The target is a carboxymuconolactone decarboxylase family protein from the Burkholderia cepacia complex.

Target sequence: MERISPLAPEQLSDEQRQVYDAIASGPRKGVRGPLAVWLHRPRLAACAQALGQYCRYDSSVPPRLSELVILSMGRHWLAEYEWAAHKPFALEAGLSIDVIDAIRDGVEPPFVRDDERLVHAFVKQLHERHEIDDALYAALVDTLGEGAVVDLVGIAGYYTLISMTIKVFNVPPPAGVAPELPATHG

Starting minibinder sequence: SLRDRFLDLLGARLKATNDEIWANLKIVKSPKSSKKEKKEAEKRIKELGKISKALTELLDRYNPDV

In silico complex, binder last:
């Protein structure tokens, strides 16, 4: 059961309306899911959505790799909204279904591309060890550049915030989308 | 693309719907509005609220981008 209700337009304060309009006028076209939760705190919503817009649409990381990070976060947190929302984007961005299914199942993905393997290892080391090996860092910089590694941290951080919001507030999957993630970490 | 045009139309309609809700809310809150004007505005807000909810659900279904 959802723990907090989305605000109807007539319930918005002037400050909430300003943030709502800022989000809705952009590529998201409206305020839904975890962003609807944030709108209860409009200054938080404004800061978080600005970071999200950068990470989603303007970062130096190619969409194929950013969607890999996003799906890895959704799987790690068992955040159904995040997984359901981003699986189609990951497919459109060229991430193979075999990689996506392996992430969902918690097994080593059958990477063909080195950049995907390195980015997945980045997320895995961060989650498991809370740090990155010198060799992995060097390989990421050699493959993507220093700026892209900074953006990878930003993307991982933003989608951790998204995931935590989904889990704390029991945000349901998008309308009409069946859940795919396991009930427990397994 | 056809999907992008569909989403743009939904977003534009949602924005117009919500803007009209806000315009009517100003009428409800204004001490200059008559009883009749406030009652009509409240009715309009209720009608538009149903439309806004439906458009939001369609956008959630077809563009759950976060």
């Amino acid at each position: 059961m959802e723990r907090i209700s989305p605000l109807a337009p007539e319930q918005l304060s002037d400050e909430q309306r300003q943030v709502y309009d800022a989000i809705a006028s952009g590529p998201r076209k409206g305020v839904r899911g975890p962003l609807a939760v944030w709108l209860h705190r409009p200054r938080l919503a404004a800061c978080a959505q600005a970071l999200g817009q950068y990470c989603r649409y303007d970062s130096s990381v190619p969409p194929r790799l950013s969607e890999l990070v996003i799906l890895s976060m959704g799987r790690h947190w068992l955040a159904e909204y995040e997984w359901a929302a981003h699986k189609p984007f990951a497919l459109e961005a060229g991430l193979s279904i075999d990689v996506i299914d392996a992430i969902r199942d918690g097994v080593e993905p059958p990477f063909v591309r080195d950049d995907e393997r390195l980015v997945h290892a980045f997320v895995k080391q961060l989650h498991e060890r809370h740090e990155i090996d010198d060799a992995l860092y060097a390989a990421l910089v050699d493959t993507l550049g220093e700026g892209a590694v900074v953006d990878l941290v930003g993307i991982a951080g933003y989608y951790t915030l998204i995931s935590m919001t989904i889990k704390v507030f029991n945000v349901p999957p998008p309308a009409g989308v069946a859940p795919e993630l396991p009930a427990t970490h397994g | 693309s056809l999907r992008d045009r569909f989403l743009d139309l939904l977003g534009a309609r949602l924005k117009a719907t919500n803007d009209e809700i806000w315009a009517n809310l100003k009428i409800v809150k204004s001490p200059k509005s008559s009883k009749k004007e406030k009652k009509e505005a409240e009715k309009r807000i209720k009608e538009l609220g149903k439309i806004s909810k439906a458009l939001t659900e369609l956008l959630d279904r077809y563009n759950p981008d976060v």

Nothing here is measured in a lab: the structures and the effect of each replacement are computed predictions.

What impact does Ile45Ala, in the binder's second helix, have on binding strength?

Result: Predicted binding strength decreases. Ile45 rests against the target's Glu10, while alanine makes no lasting contact with the target. A lone methyl group is probably too short to span the gap. The starting design remains the running best.

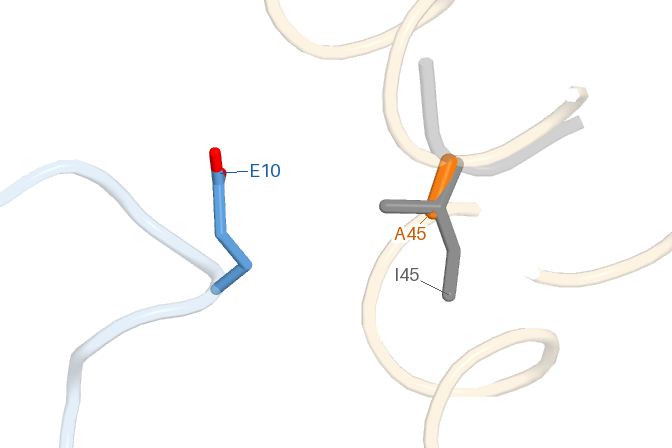
Ile45Ala near the target's Glu10, with the old side chain in gray, the new one in orange and target residues in blue. These views use one predicted model apiece and draw its polar contacts as dashes; some don't hold up in repeat predictions, and the text doesn't count them.

Does Pro64Val, in the binder's C-terminal tail, give a stronger binder, a weaker binder or no change?

Result: A weaker binder is predicted. Proline sits against the target's Tyr81, Ala85 and Pro174, and valine keeps only the last two. Nearby, the binder's Asp60 trades its contacts with the target's Tyr81, Pro174 and Ala175 for a salt bridge to Arg32. Proline's ring restricts the backbone and may hold the tail in a shape that fits. Pro64 stays.

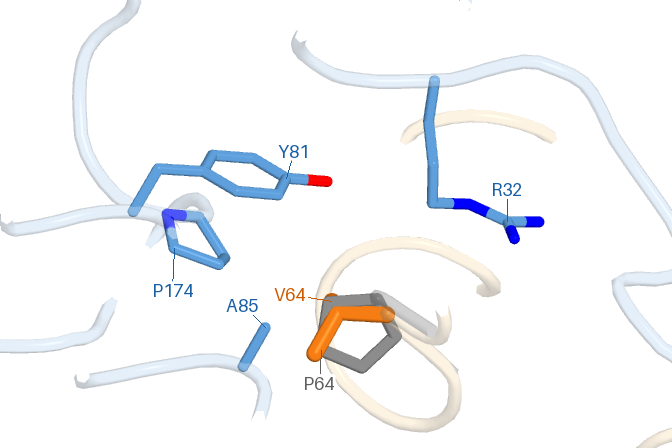
Pro64Val with the target's Arg32, Tyr81, Ala85 and Pro174.

Is Leu25Phe, in the binder's first helix, likely to strengthen binding?

Result: No, it is predicted to weaken it. Leucine only grazes the target's Glu10, and phenylalanine presses against it more fully. An aromatic ring may be a poor neighbor for a carboxylate, though the contacts alone do not explain the decline. Leu25 is retained.

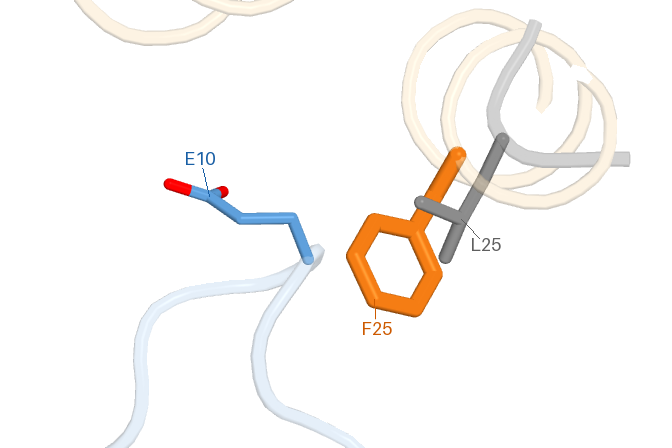
Leu25Phe beside the target's Glu10.

Is binding to the target diminished in the Leu59Trp variant, which alters the binder's second helix?

Result: Yes, predicted binding is diminished. Leucine lies against the target's Lys29, and tryptophan reaches Arg32 as well. The binder's Asp60 again exchanges its contacts with the target's Tyr81, Pro174 and Ala175 for a salt bridge to Arg32. The broad, rigid indole may be awkward to fit against this target loop. The starting design is still the running best.

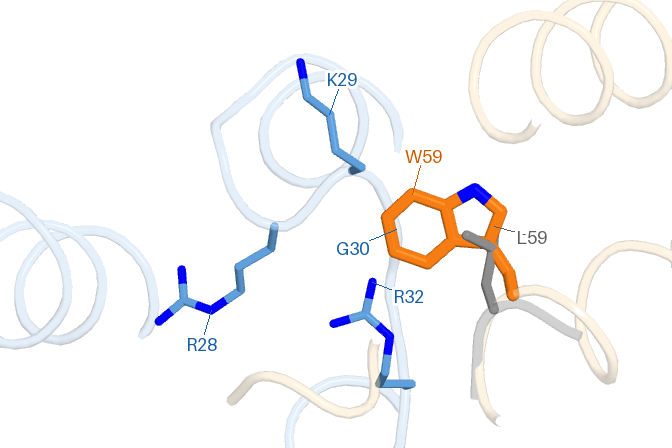
Leu59Trp with the target's Arg28, Lys29, Gly30 and Arg32.

How does Leu59Met, at the same binder position, affect binding strength?

Result: Predicted binding strength increases. Methionine keeps the contact with the target's Lys29, which the binder's Leu7 now also touches, and the backbone of the binder's Pro64 gains a hydrogen bond to the target's Tyr81. The binder's Asp60 switches partners just as it does with tryptophan, so that switch cannot explain the opposite outcomes. A slender, flexible side chain plausibly settles along the lysine better than a branched or bulky one. This variant becomes the running best.

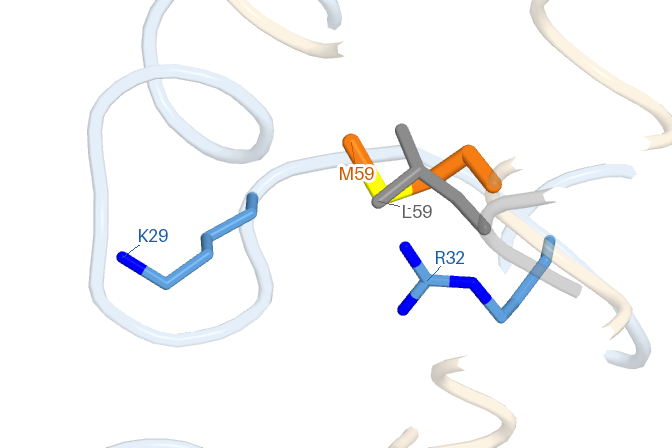
Leu59Met with the target's Lys29 and Arg32.

Where does Arg61Tyr, late in the binder's second helix, belong: stronger, weaker or unchanged?

Result: Essentially no change is predicted. Arginine has no persistent target contact in the running best, and tyrosine merely brushes the target's Ala175. A distant salt bridge between the binder's Asp19 and the target's Arg17 disappears at no evident cost. Position 61 appears peripheral, and Arg61 stays.

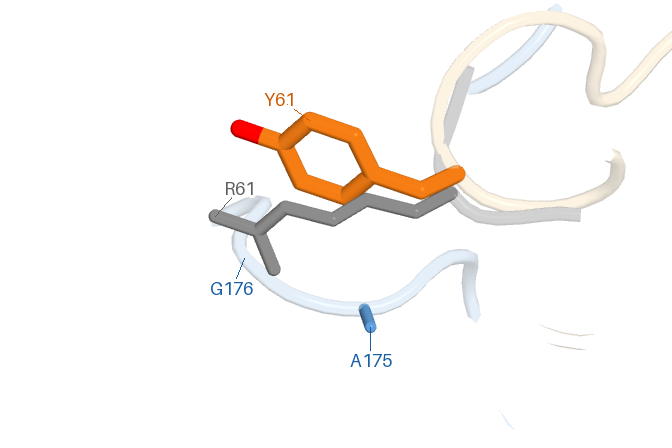
Arg61Tyr near the target's Ala175 and Gly176.

Is Asn63Phe, in the binder's tail, likely to improve binding?

Result: Yes, the prediction is that it does. Asparagine's hydrogen bond to the backbone of the target's Arg28 is lost, while the bond from the binder's backbone to the target's Arg32 survives. The ring itself finds no steady packing partner on the target.

Around it, the binder's Met59 gains contact with the target's Gly30 and Arg32, and Asp60 gives up its salt bridge to recover a hydrogen bond with the target's Tyr81. The binder's Pro64 loses its bond to that tyrosine, and the Asp19 salt bridge drops out. The benefit may be indirect, coming from how the helix end and tail settle. Phe63 joins Met59 in the running best.

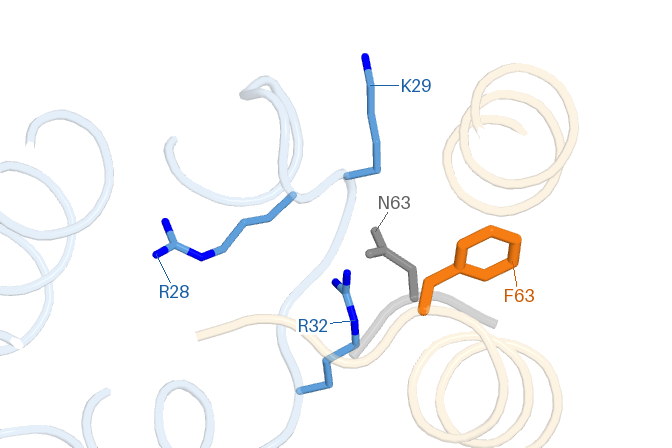
Asn63Phe with the target's Arg28, Lys29 and Arg32.

Does binding suffer with Val66Thr, at the binder's last residue?

Result: No; predicted binding is enhanced. Valine nestles among the target's Pro34, Tyr81, His86, Tyr159 and Ile162, with a backbone hydrogen bond to Arg28. Threonine keeps all of these except Pro34. It adds side-chain hydrogen bonds to His86 and Tyr159 and a backbone one to Tyr158, although the binder's Met59 loses touch with the target's Gly30.

Threonine has nearly valine's shape, with a hydroxyl in place of one methyl. That probably lets it fill the same pocket while also satisfying the polar groups lining it. Thr66 is carried into the running best.

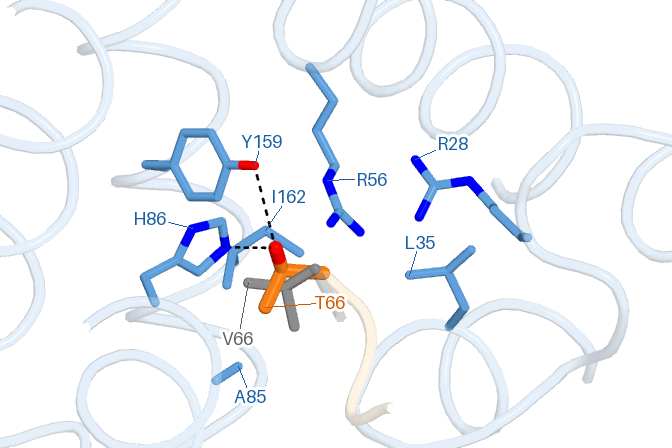
Val66Thr among the target's Arg28, Leu35, Arg56, Ala85, His86, Tyr159 and Ile162.

What does Pro64Phe, in the binder's tail, do to binding strength?

Result: Predicted binding strength decreases sharply. Phenylalanine keeps proline's contacts with the target's Tyr81, Ala85 and Pro174 and adds Ala84 and Val177. However, the binder's Met59 and Asp60 stop packing against the target's Arg32, which instead touches Thr56 and forms a salt bridge with Asp60. Asp60 also loses its hydrogen bond to the target's Tyr81, and the binder's Asp19 comes close to the like-charged target Asp21. Losing proline's constraint while adding bulk seems to shift the binder unfavorably. Pro64 is kept.

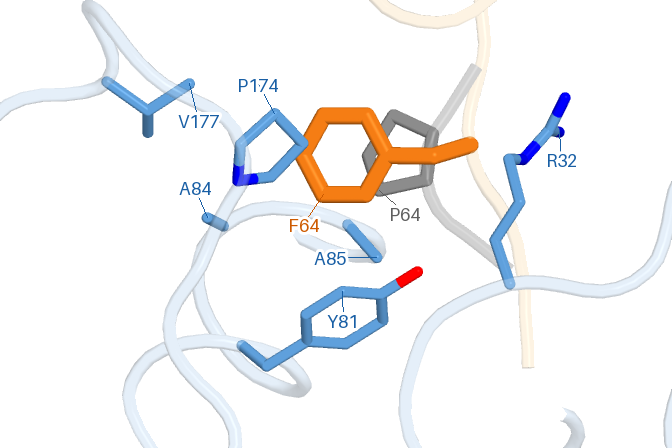
Pro64Phe with the target's Arg32, Tyr81, Ala84, Ala85, Pro174 and Val177.

Does Ile21Lys, in the binder's first helix, make the binder stronger, weaker or no different?

Result: A much weaker binder is predicted. Both side chains lie against the target's Pro9 and Glu10, and lysine even adds a salt bridge to Glu10, so the contacts do not account for the drop. One possibility is that an exposed charge pair, competing with water, cannot make up for isoleucine's compact hydrophobic surface against the proline. The running best keeps Ile21.

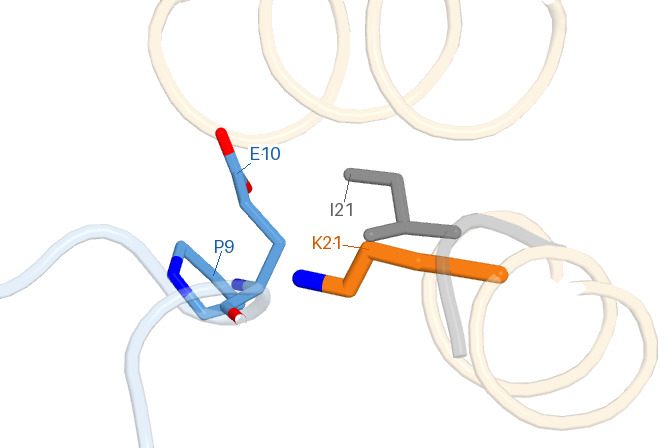
Ile21Lys against the target's Pro9 and Glu10.

Is Asn18Gln, in the same binder helix, likely to tighten binding?

Result: No, it is predicted to loosen it. Asparagine touches the target's Pro9 and hydrogen bonds to Tyr20. Glutamine does both and also leans against Tyr20. No lost contact explains the result, but the shorter amide may already be the appropriate length, leaving the extra methylene to add only crowding or flexibility. Asn18 stays.

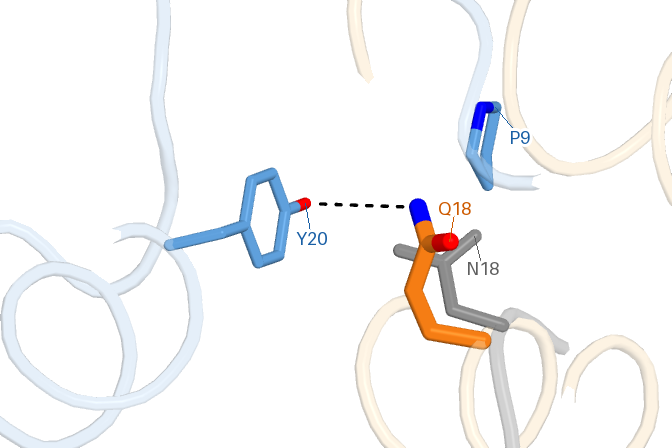
Asn18Gln with the target's Pro9 and Tyr20.

Is binding diminished in the Ile45His variant, in the binder's second helix?

Result: No, predicted binding is about the same. Histidine swaps isoleucine's packing against the target's Glu10 for a hydrogen bond to it. Elsewhere, the binder's Arg3, Met59 and Asp60 pick up contacts with the target's Phe89, Gly30 and Gly33 backbone, respectively. Taken with the alanine variant, this suggests that reaching Glu10 matters more than the kind of contact made. Without a clear gain, Ile45 remains.

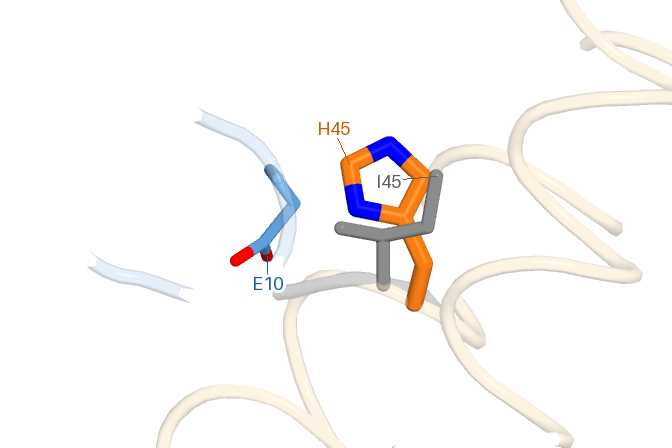
Ile45His beside the target's Glu10.

What is the effect of Trp22Tyr, in the binder's first helix, on binding strength?

Result: Predicted binding strength is largely unaffected. Tryptophan lies against the target's Pro9, Arg17 and Tyr20 and hydrogen bonds to the backbone of Pro9. Tyrosine retains only the packing with Pro9 and Arg17, which appears to be enough. The running best keeps Trp22.

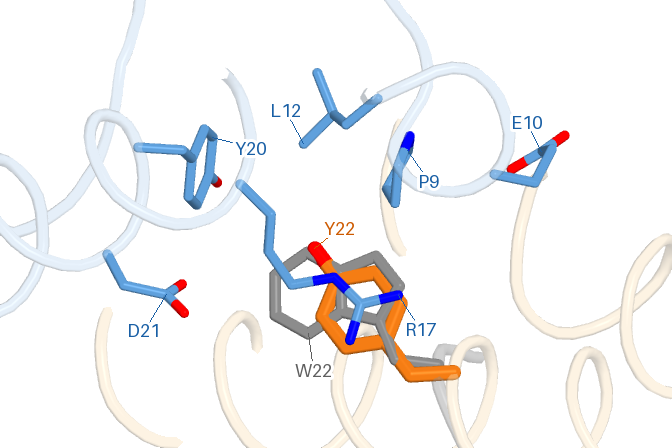
Trp22Tyr with the target's Pro9, Glu10, Leu12, Arg17, Tyr20 and Asp21.

Which describes the binder with Trp22Phe: stronger, weaker or unchanged?

Result: Roughly unchanged, by prediction. Like tyrosine, phenylalanine covers the target's Pro9 and Arg17 and gives up both the hydrogen bond and the Tyr20 contact. Since it has no polar group on its ring, the aromatic surface shared by all three residues is probably what this site uses. Trp22 again stays.

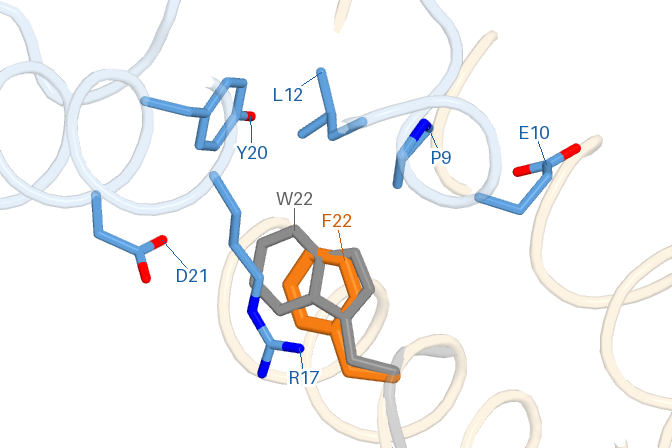
Trp22Phe with the target's Pro9, Glu10, Leu12, Arg17, Tyr20 and Asp21.

Is Pro64Ala, in the binder's tail, likely to strengthen binding?

Result: No, weaker binding is predicted. Alanine touches the same target residues as proline: Tyr81, Ala85 and Pro174. With small, branched and aromatic replacements all faring worse, excess bulk cannot be the whole explanation. The common loss is proline's ring, with its particular shape and its hold on the backbone. Pro64 is retained.

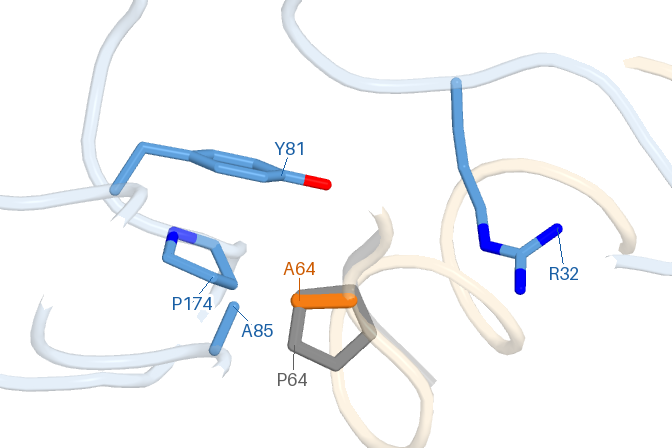
Pro64Ala with the target's Arg32, Tyr81, Ala85 and Pro174.

Does Leu7Phe, early in the binder's first helix, diminish binding?

Result: No, predicted binding is essentially undiminished. Both leucine and phenylalanine rest against the target's Lys29, and the larger ring finds no further partner. Either seems to offer adequate nonpolar surface to the lysine's carbon chain. Leu7 stays in the running best.

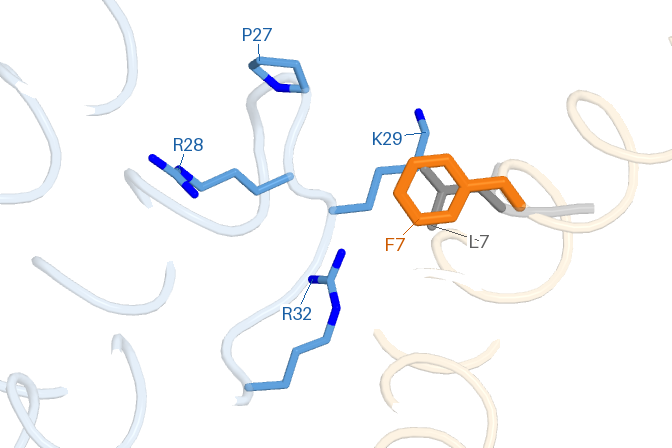
Leu7Phe near the target's Pro27, Arg28, Lys29 and Arg32.

The best design overall carries Leu59Met/Asn63Phe/Val66Thr. It is predicted to bind far better than the starting design, and its interface is modelled with confidence.

Final sequence: SLRDRFLDLLGARLKATNDEIWANLKIVKSPKSSKKEKKEAEKRIKELGKISKALTELMDRYFPDT

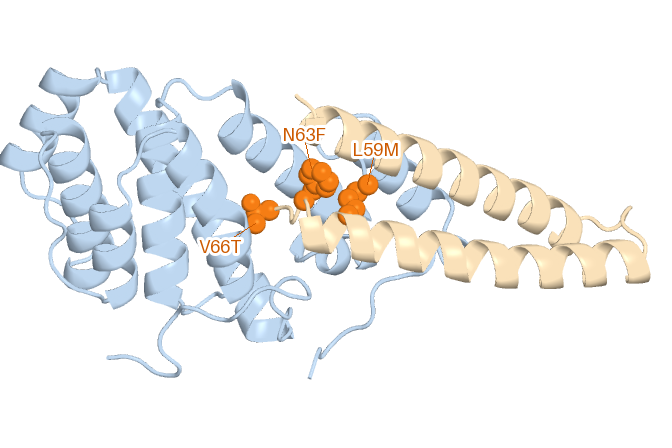
The final complex, with the target in pale blue, the binder in pale orange and the side chains that differ from the start as orange spheres.

What does this target want from a binder? The predictions favor a closely fitted tail, supported by the end of the second helix. Binder position 66 does best with a small side chain that can both pack and hydrogen bond, as threonine does beside the target's His86 and Tyr159. Position 64 favors proline against the target's Tyr81, Ala85 and Pro174. Position 59 favors flexible methionine along the target's Lys29 and Arg32, and position 63 prefers phenylalanine to asparagine, perhaps indirectly. The binder's Asp8 and Asp65 form salt bridges with the target's Lys29 and with Arg28 and Arg56, respectively, and Asp60 hydrogen bonds to Tyr81, though none of the three is tested by replacement.

At the second patch, around the target's Pro9, Glu10, Arg17 and Tyr20, the predictions favor a short amide at binder position 18, hydrophobic isoleucine at 21 and leucine over phenylalanine at 25. Any of the three aromatics tried serves at 22, and 45 seems to need a side chain long enough to reach the target's Glu10. Positions 7 and 61 tolerate the aromatics tried.

The predictions argue against replacing the binder's Pro64, putting lysine at 21, lengthening 18, trimming 45 to alanine, or placing bulky rings at 25 and 59. They also caution against trusting an added contact on its own, since the two largest setbacks both come from side chains that gain interactions with the target.